# Shaping a minibinder for a Marinitoga phosphoesterase

The starting design is an 81-residue minibinder that rests two helices against a phosphoesterase from Marinitoga. Every structure and outcome here is a computed prediction, untested by experiment.

Target sequence: MKKILLISDIHIPTRSTYLQLEKIDYSKYDYIIASGDFIEEEVIFYFKAQSPEFIGVYGNADYYDVKYSLPEKRIINIEGKKIGIIHGHQAGWGDPERLIKRFSNIDIMIYGHTHRPDDRIINNIRCINPGAFCENSYAILEIGSDEVSLKFQKI

Starting design: MEFTDEDFDNIEELQEAVYIFGRKIKIRKELAKKSKDNGPLYKEIKRKLKEVKRIKRNLIRMLRRRRRRRRRRRRRFRRRR

In silico complex, binder last:
């Protein structure tokens, strides 16, 4: 069983603060998956300094130093599940039906951009958006051998 | 990232930039302290800290030059003929 913090659209310093990030208990998680729009590079340093493994992609609103530091998309494997991570600006308004076409052979897609929490299955791919952290939303994903569960959270 | 005098319309914009980079320095110092046990991360943050310190020094030099020009203009306006 792996516990994963899903966080997106953080928008520090423009729409959120480090004080709000400090409300999360990072010691509970094995991974942090951040699906873009940090805004400033210091947010990346903040996550890298926490105990879980940090995995991030850049978003459309990120400053150049973030876009230089992180990839546009990633594929990882956790507990035998292939997870695609992408912000969503690559499909204009963030349409997950178009976004899944950016990957081959994934089980789960984590995205952001729309600021709307989402948990849907499209073409046998579970598409998850944790919502916008700057709008007090994040999510907890748990992956075990026979189960995948998601819980949306508010701060 | 390099700023020039043309990037700023007035002294107030330049003062704001100095404040912003002062804030970045403070945050990066704090994060470096938290990352001391992660050698690669610590080194990366320290390098990035040097970059923003250099930028702030340049902004301060620009600000000093503009303040000297403003003082010279104020002295000229106070003189009577």
């Amino acid at each position: 069983m792996k516990k994963i913090l899903l966080i997106s659209d953080i928008h520090i310093p423009t729409r959120s603060t480090y004080l709000q990030l400090e409300k999360i208990d990072y010691s509970k998680y094995d991974y942090i998956i951040a699906s873009g729009d940090f805004i400033e590079e210091e947010v990346i340093f903040y996550f890298k300094a926490q105990s879980p493994e940090f995995i991030g992609v850049y978003g459309n609103a990120d400053y150049y130093d973030v876009k230089y530091s992180l990839p546009e998309k990633r594929i990882i494997n956790i507990e035998g599940k292939k997870i695609g991570i992408i912000h969503g600006h690559q499909a204009g308004w963030g349409d997950p039906e178009r976004l899944i076409k950016r990957f081959s052979n994934i089980d789960i897609m984590i995205y952001g951009h729309t600021h709307r929490p989402d948990d849907r299955i499209i073409n046998n791919i579970r598409c998850i958006n944790p919502g916008a952290f700057c709008e007090n939303s994040y999510a907890i994903l748990e992956i075990g051998s026979d189960e995948v569960s998601l819980k949306f959270q508010k701060i | 990232m390099e700023f020039t005098d043309e990037d700023f319309d007035n002294i107030e914009e330049l003062q704001e930039a100095v404040y912003i980079f002062g804030r970045k320095i403070k945050i990066r110092k704090e994060l470096a302290k938290k990352s001391k046990d992660n050698g690669p991360l610590y080194k990366e943050i320290k390098r990035k800290l040097k970059e923003v310190k250099r930028i702030k020094r340049n902004l301060i030099r620009m600000l000093r030059r503009r303040r000297r020009r403003r003082r010279r203009r104020r002295r000229r306006f106070r003189r009577r003929r």

On the binder's first helix, Arg23, Lys24, Arg28 and Lys34 form salt bridges with target glutamates, while Ile27 and Leu31 pack into a patch that includes the target's Tyr18, Glu42, Phe45 and Tyr46. On the second helix, Leu41 lies against the target's Lys48 and Ala49, and the binder's Glu44, Ile45 and Lys48 gather around target Phe45.

Substitutions always refer to the binder. Each variant is built on and compared with the best design so far, called the baseline.

## Variant 1

Is the combination of I27E, R28H, L41F and I45K a predicted upgrade? No, a large downgrade, with no reliable bound pose.

In the baseline, Ile27 packs against target Tyr18 and Glu42, Arg28 pairs with target Glu41 and Glu42, Leu41 touches target Lys48 and Ala49, and Ile45 rests on target Phe45. The variant puts an acid beside Glu42, removes a dependable positive charge and brings a lysine to a hydrophobic contact. Any of these, or the bulkier Phe41, could contribute.

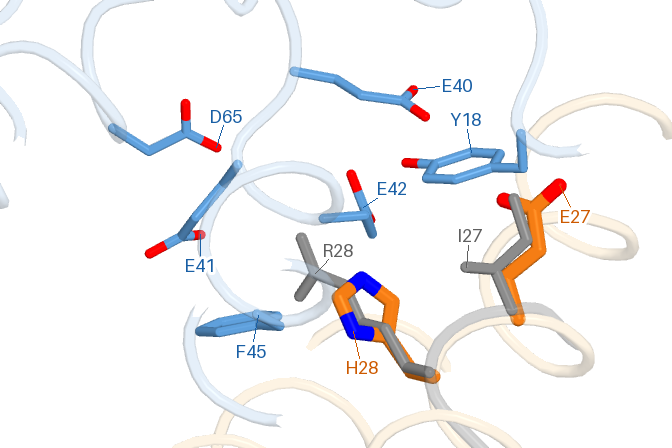
R28H and I27E overlaid on the baseline pose near target Tyr18, Glu41 and Glu42, with old side chains gray, new ones orange and target residues blue. The close-ups each come from a single predicted structure, whose polar contacts are dashed; a bond that most other predictions lack is treated as absent in the text.

## Variant 2

Is V52R good or bad for predicted binding? Very bad: the binder no longer has a convincing placement.

Val52, on the second helix, makes no steady contact with the target, so lost contacts cannot explain this. A long, charged arginine may disturb the packing of the binder's own helices.

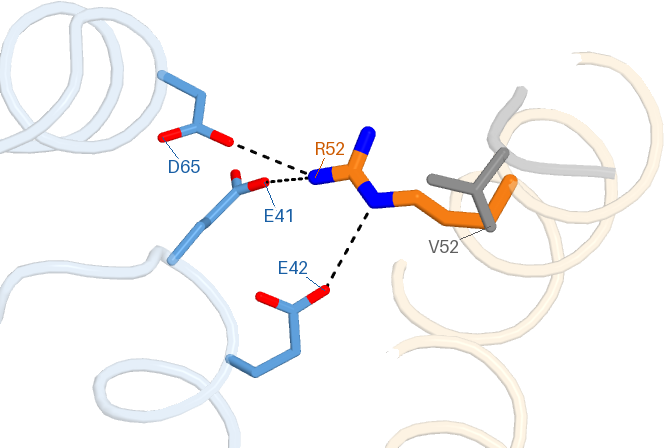
V52R with target Glu41, Glu42 and Asp65.

## Variant 3

Are I27T and L31P expected to increase affinity? No, a steep decrease is expected, and the pose becomes uncertain.

Both sites are on the first helix, where Ile27 meets target Tyr18 and Glu42, and Leu31 meets target Glu42, Phe45 and Tyr46. Proline lacks the backbone hydrogen that a helix needs, making it the likelier culprit, though the pair is tested together.

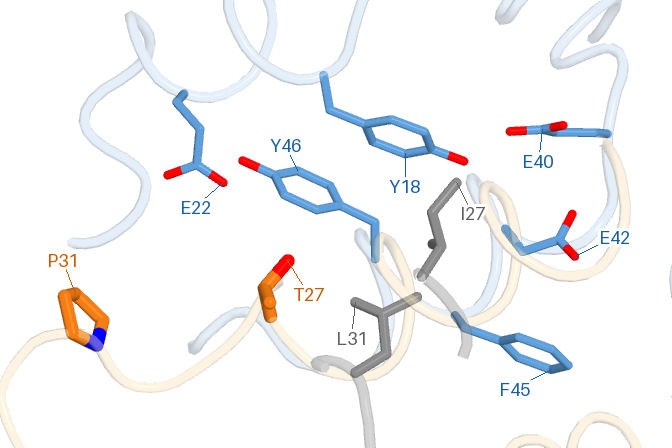
L31P and I27T overlaid on the baseline pose near target Tyr18, Glu42, Phe45 and Tyr46.

## Variant 4

What's the verdict on R23P with K48F? Strongly unfavourable, with much weaker predicted binding and no dependable pose.

Binder Arg23 normally packs on target Pro13 and pairs with Glu40. Binder Lys48 lies along target Phe45 and pairs with Glu41. Both charges disappear, and proline may also distort the first helix, so the cause cannot be narrowed down.

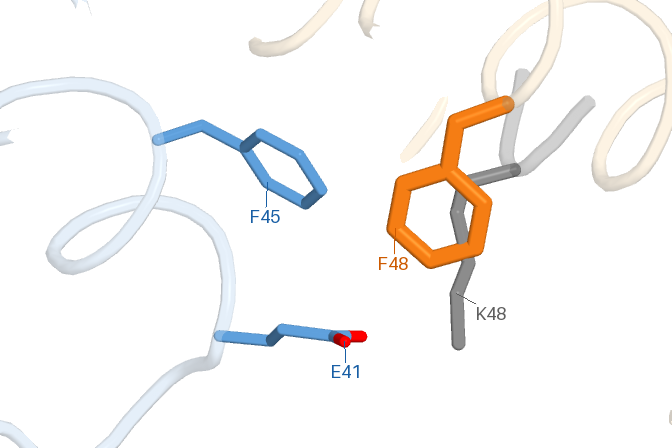
K48F with target Glu41 and Phe45.

## Variant 5

Do R23M and R28I make the binder stickier in the prediction? No, about equally sticky, so the baseline stays.

Met23 gives up the contacts with target Pro13 and Glu40. Ile28 still packs on target Glu42 but cannot form arginine's salt bridges. The pose shifts: binder Ile27 leaves Glu42, Leu41 reaches target Phe45, and binder Lys48 pairs with target Asp65. These new contacts may offset the losses.

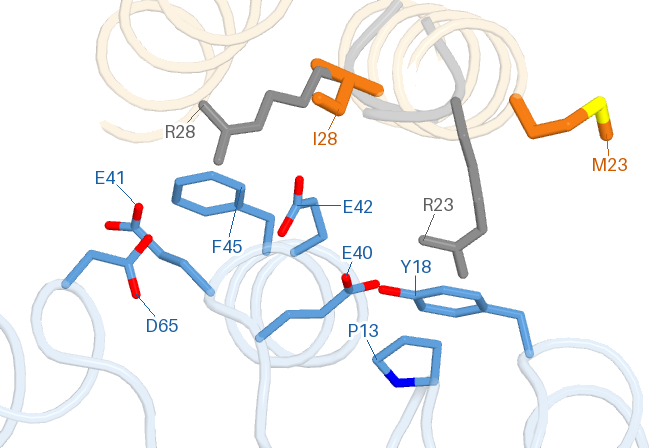
R28I and R23M with target Pro13, Glu40, Glu41 and Glu42.

## Variant 6

How does K24R stack up against the baseline on predicted binding? Ahead of it, and it becomes the new baseline.

Lys24, on the first helix, packs against target Glu42 and forms a salt bridge with it. Arg24 keeps both interactions and adds a salt bridge to target Asp65. Arginine's broad guanidinium group can engage neighbouring carboxylates at once, which probably suits this acidic cluster better than lysine's compact amine.

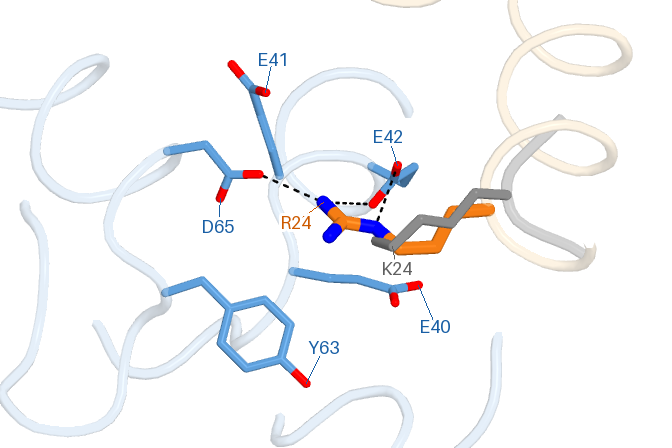
K24R with target Glu42, Tyr63 and Asp65.

## Variant 7

Do R28K, K34E, S35K and E44D add up to a predicted upgrade? No, a severe downgrade that leaves the binding pose unresolved.

In this baseline, Arg28 pairs with target Glu41, Glu42 and Asp65. Lys34 only grazes target Glu22, as Ser35 does target Ala49, while Glu44 packs on target Phe45 and pairs with the target's Lys48. Reversing the charge near Glu22 or shortening the acid at binder position 44 could hurt, but neither is isolated.

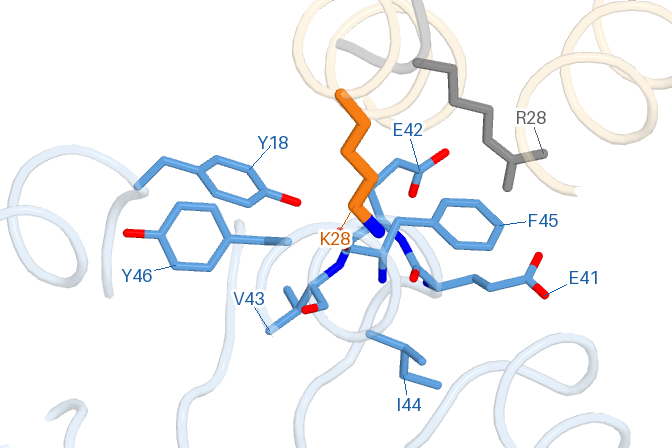
R28K overlaid on the baseline pose near target Glu41, Glu42 and Phe45.

## Variant 8

Taken together, are R24H, I27L, S35N and E44R good or bad for predicted binding? Decidedly bad, and no trustworthy pose emerges.

Histidine is shorter than Arg24 and mostly neutral, a poor replacement for its salt bridges to target Glu42 and Asp65. Arg44 puts a positive charge where glutamate paired with the target's Lys48. These changes look more disruptive than Leu27 beside target Tyr18 or Asn35 near target Ala49, but that is an inference.

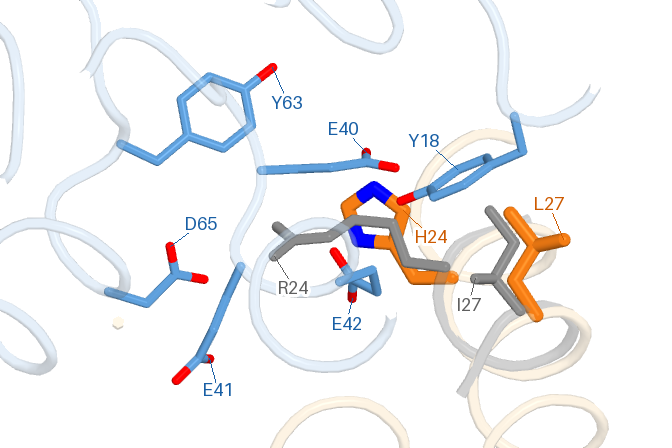
R24H and I27L overlaid on the baseline pose near target Tyr18, Glu42 and Asp65.

## Variant 9

Should L31I with N38K raise the affinity? No, a decrease is expected.

Leu31 packs on target Glu42 and Tyr46, whereas Ile31 keeps Tyr46 and trades Glu42 for Phase-neighbouring Phe45. In the binder's loop, Asn38 only brushes the target's Lys48, while Lys38 hydrogen bonds to the backbone of target Ala49 and Gln50. The new bonds do not yield a better design, perhaps because isoleucine, branched close to the backbone, fits position 31 less well.

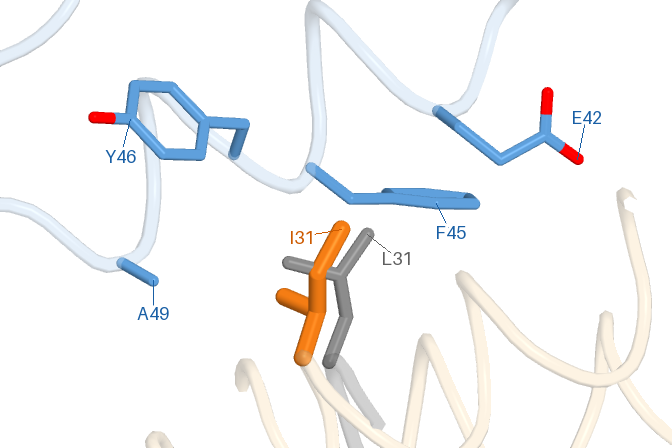
L31I with target Glu42, Phe45 and Tyr46.

## Variant 10

What's the verdict on I27Q and L31Y? Unfavourable, with far weaker predicted binding and no settled pose.

Ile27 and Leu31 sit a helical turn apart, together covering target Tyr18, Glu42 and Tyr46. Glutamine's amide and tyrosine's hydroxyl both need hydrogen-bond partners if buried. They may not find them here, though either substitution could be responsible.

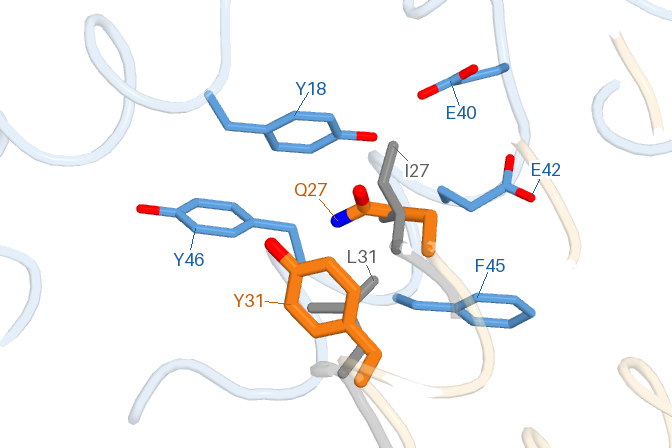
L31Y and I27Q with target Tyr18, Glu42 and Tyr46.

## Variant 11

Does I27M make the modelled binder stickier? No, it is about as sticky as before and is not carried forward.

Met27 packs on target Tyr18 and Glu42 just as isoleucine does, and binder Arg24 picks up a contact with target Tyr63. A flexible nonpolar chain seems to do the same job as the branched one.

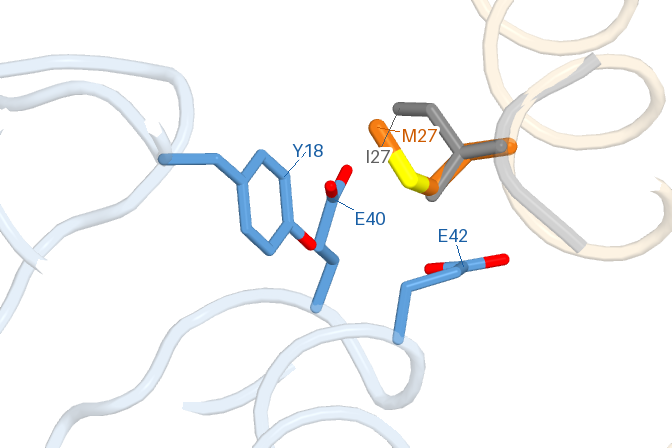
I27M with target Tyr18 and Glu42.

## Variant 12

How does R28K alone compare with the baseline on predicted binding? Roughly level, so Arg28 stays.

Lysine retains the salt bridges to target Glu41 and Glu42 but loses those contacts that arginine makes with Asp65 and Phe45. Binder Leu41 now touches target Phe45 instead. This tolerance suggests that R28K by itself does not account for the result of variant 7.

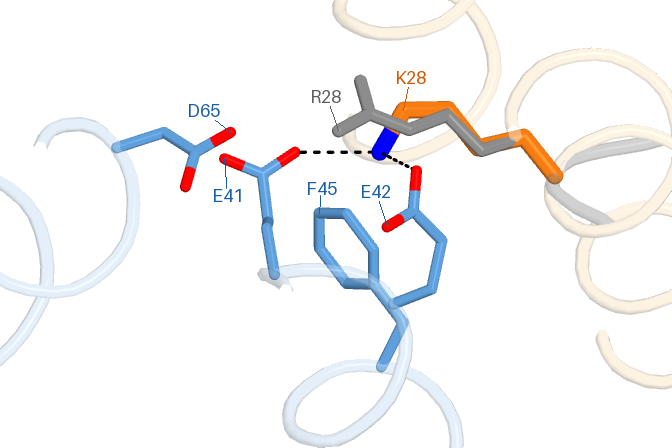
R28K with target Glu41, Glu42, Phe45 and Asp65.

## Variant 13

Is L41T a predicted upgrade? No, a major downgrade.

Leu41, early in the second helix, packs on the target's Lys48 and Ala49, but threonine reaches only Lys48. Being shorter and more polar, it probably leaves the nonpolar surface at Ala49 uncovered, and it is also less comfortable in a helix. As a lone substitution, it shows how sensitive this position is.

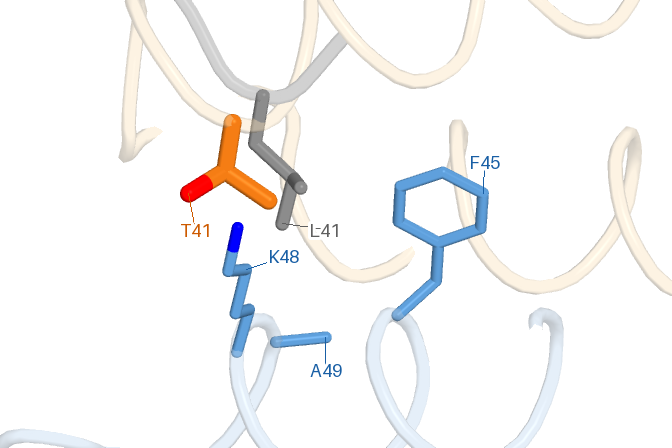
L41T with target Phe45, Lys48 and Ala49.

## Variant 14

Are Q15K, L31F, S35N and P40K good or bad for predicted binding? Good, and all four enter the baseline.

Where Leu31 packs on target Glu42 and Tyr46, Phe31 also reaches Tyr18 and Phe45, while binder Ile27 loses touch with Tyr18. A broad nonpolar ring plausibly suits this aromatic patch. Asn35, like serine, only skims target Ala49, and binder positions 15 and 40 have no steady target contact before or after. Phe31 is the most visible explanation, but the gain belongs to the set.

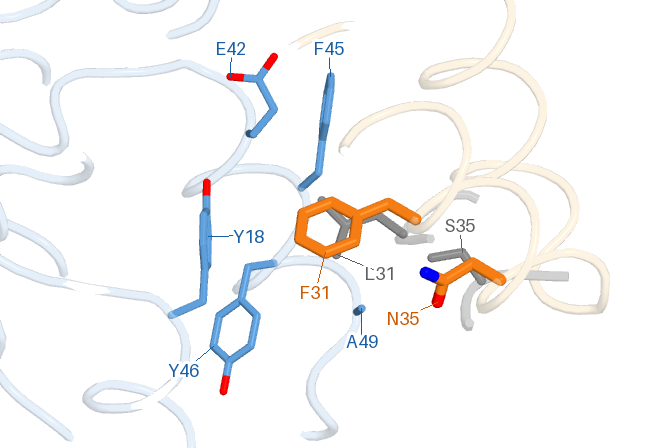
L31F and S35N with target Tyr18, Phe45, Tyr46 and Ala49.

## Variant 15

Are L41M and E44Q expected to strengthen binding? No, a sharp drop is expected, with no credible pose.

Both binder positions face the target's Lys48: Leu41 packs against it and Ala49, and Glu44 forms a salt bridge with it while lying on target Phe45. Glutamine keeps the shape of glutamate but loses its charge, and methionine is more flexible than leucine. Either could loosen the second helix's hold.

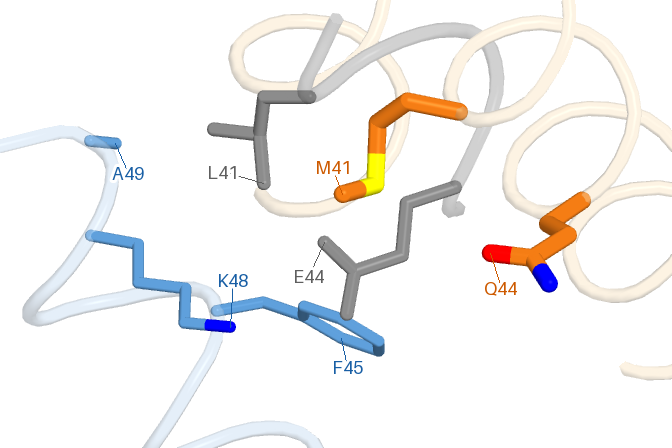
E44Q and L41M with target Phe45, Lys48 and Ala49.

## Variant 16

What's the verdict on R24I, R28E, F31N and K48Y? Very unfavourable for predicted binding, and the complex cannot be modelled reliably.

Binder Arg24, Arg28 and Lys48 supply the salt bridges to target Glu41, Glu42 and Asp65, and that lysine also hydrogen bonds to target Ser69. The variant removes these positive charges and points an acid at the cluster, inviting repulsion. Small, polar Asn31 is also unlikely to replace phenylalanine's packing among the target's aromatic rings.

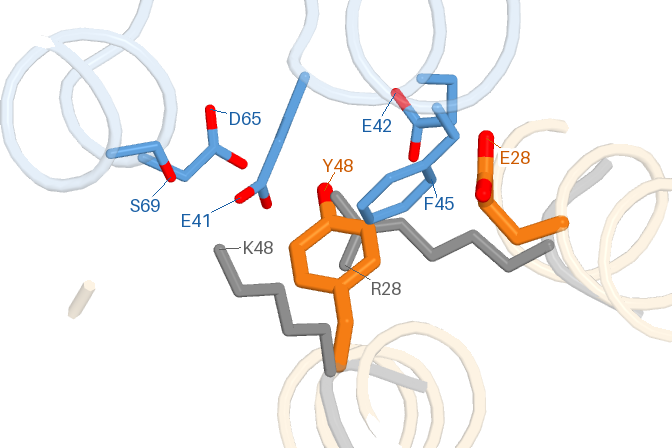
R28E and K48Y overlaid on the baseline pose near target Glu41, Glu42, Asp65 and Ser69.

## Variant 17

Do I27T and R80L make the binder stickier in the model? Yes, stickier, and both are carried forward.

Thr27 packs on target Glu42 as isoleucine does, and position 80, near the end of the second helix, has no steady target contact with either side chain. Binder Phe31 loses its contact with target Phe45, so the contacts do not explain the gain. Threonine's acceptability here points further toward proline as the problem in variant 3, although the baselines differ.

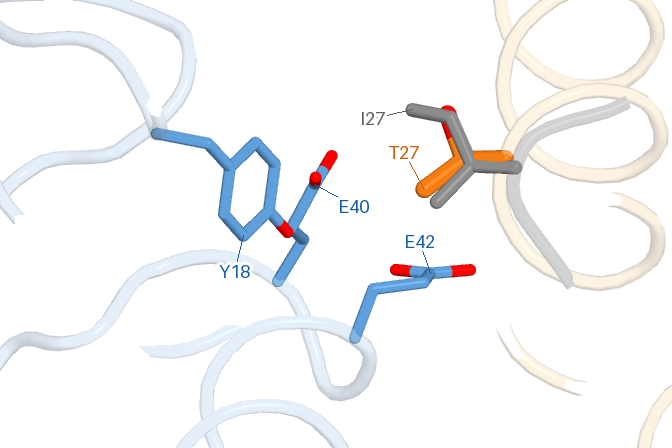
I27T with target Tyr18, Glu40 and Glu42.

## Variant 18

How do R24V, R28M, F31H and K48V stack up against the baseline on predicted binding? Far behind it, without a well-defined pose.

Nonpolar side chains replace the binder's Arg24, Arg28 and Lys48, leaving target Glu41, Glu42 and Asp65 without their charged partners. Histidine also offers a smaller, more polar ring than Phe31 to target Tyr18 and Tyr46. Unlike variant 16, this adds no acid, which suggests that the combined losses suffice without repulsion.

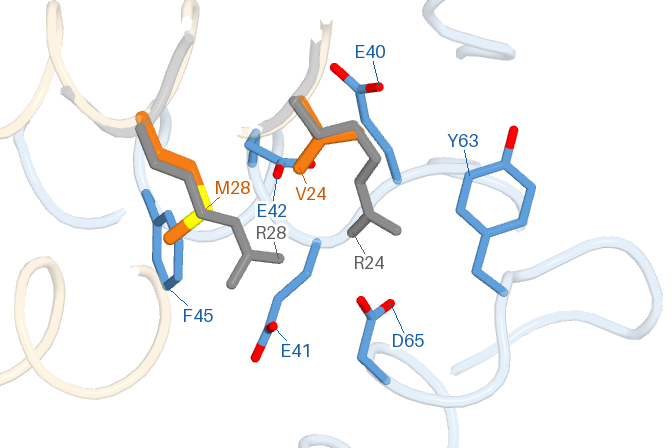
R24V and R28M overlaid on the baseline pose near target Glu41, Glu42 and Asp65.

## What this target wants

The best design is variant 17, which carries Q15K, K24R, I27T, L31F, S35N, P40K and R80L. It is predicted to bind far better than the starting design, with a confidently modelled interface.

Final design: MEFTDEDFDNIEELKEAVYIFGRRIKTRKEFAKKNKDNGKLYKEIKRKLKEVKRIKRNLIRMLRRRRRRRRRRRRRFRRLR

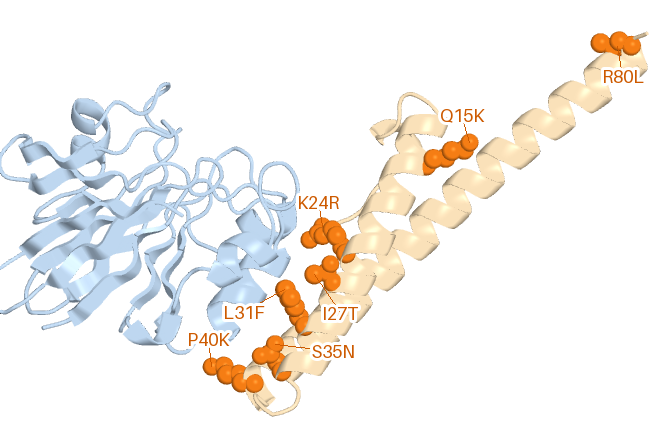
The whole final complex, with the target pale blue, the binder pale orange and the side chains that differ from the start as orange spheres.

The predictions favour positive charge facing the target's Glu41, Glu42 and Asp65. Arginine at binder position 24 is the only gain traced to a single substitution, and the binder's Arg28 and Lys48 complete that network. Position 28 also accepts lysine. It even accepts isoleucine, in a shifted pose where Arg23's salt bridge to target Glu40 is given up too.

They also favour nonpolar packing beside those charges. The best design sets Phe31 against target Tyr18 and Tyr46, Leu41 against target Lys48 and Ala49, and Ile45 against target Phe45. Position 27 accommodates isoleucine, methionine or threonine. Glu44 supplies a negative partner for the target's Lys48, and every variant that changes it fares badly, though always alongside other substitutions.

The predictions argue against threonine at binder position 41 and arginine at 52. Less directly, they discourage proline within the first helix, polar side chains at 31, acids facing the target's acidic cluster, and stripping the positive charges from 24, 28 and 48 together.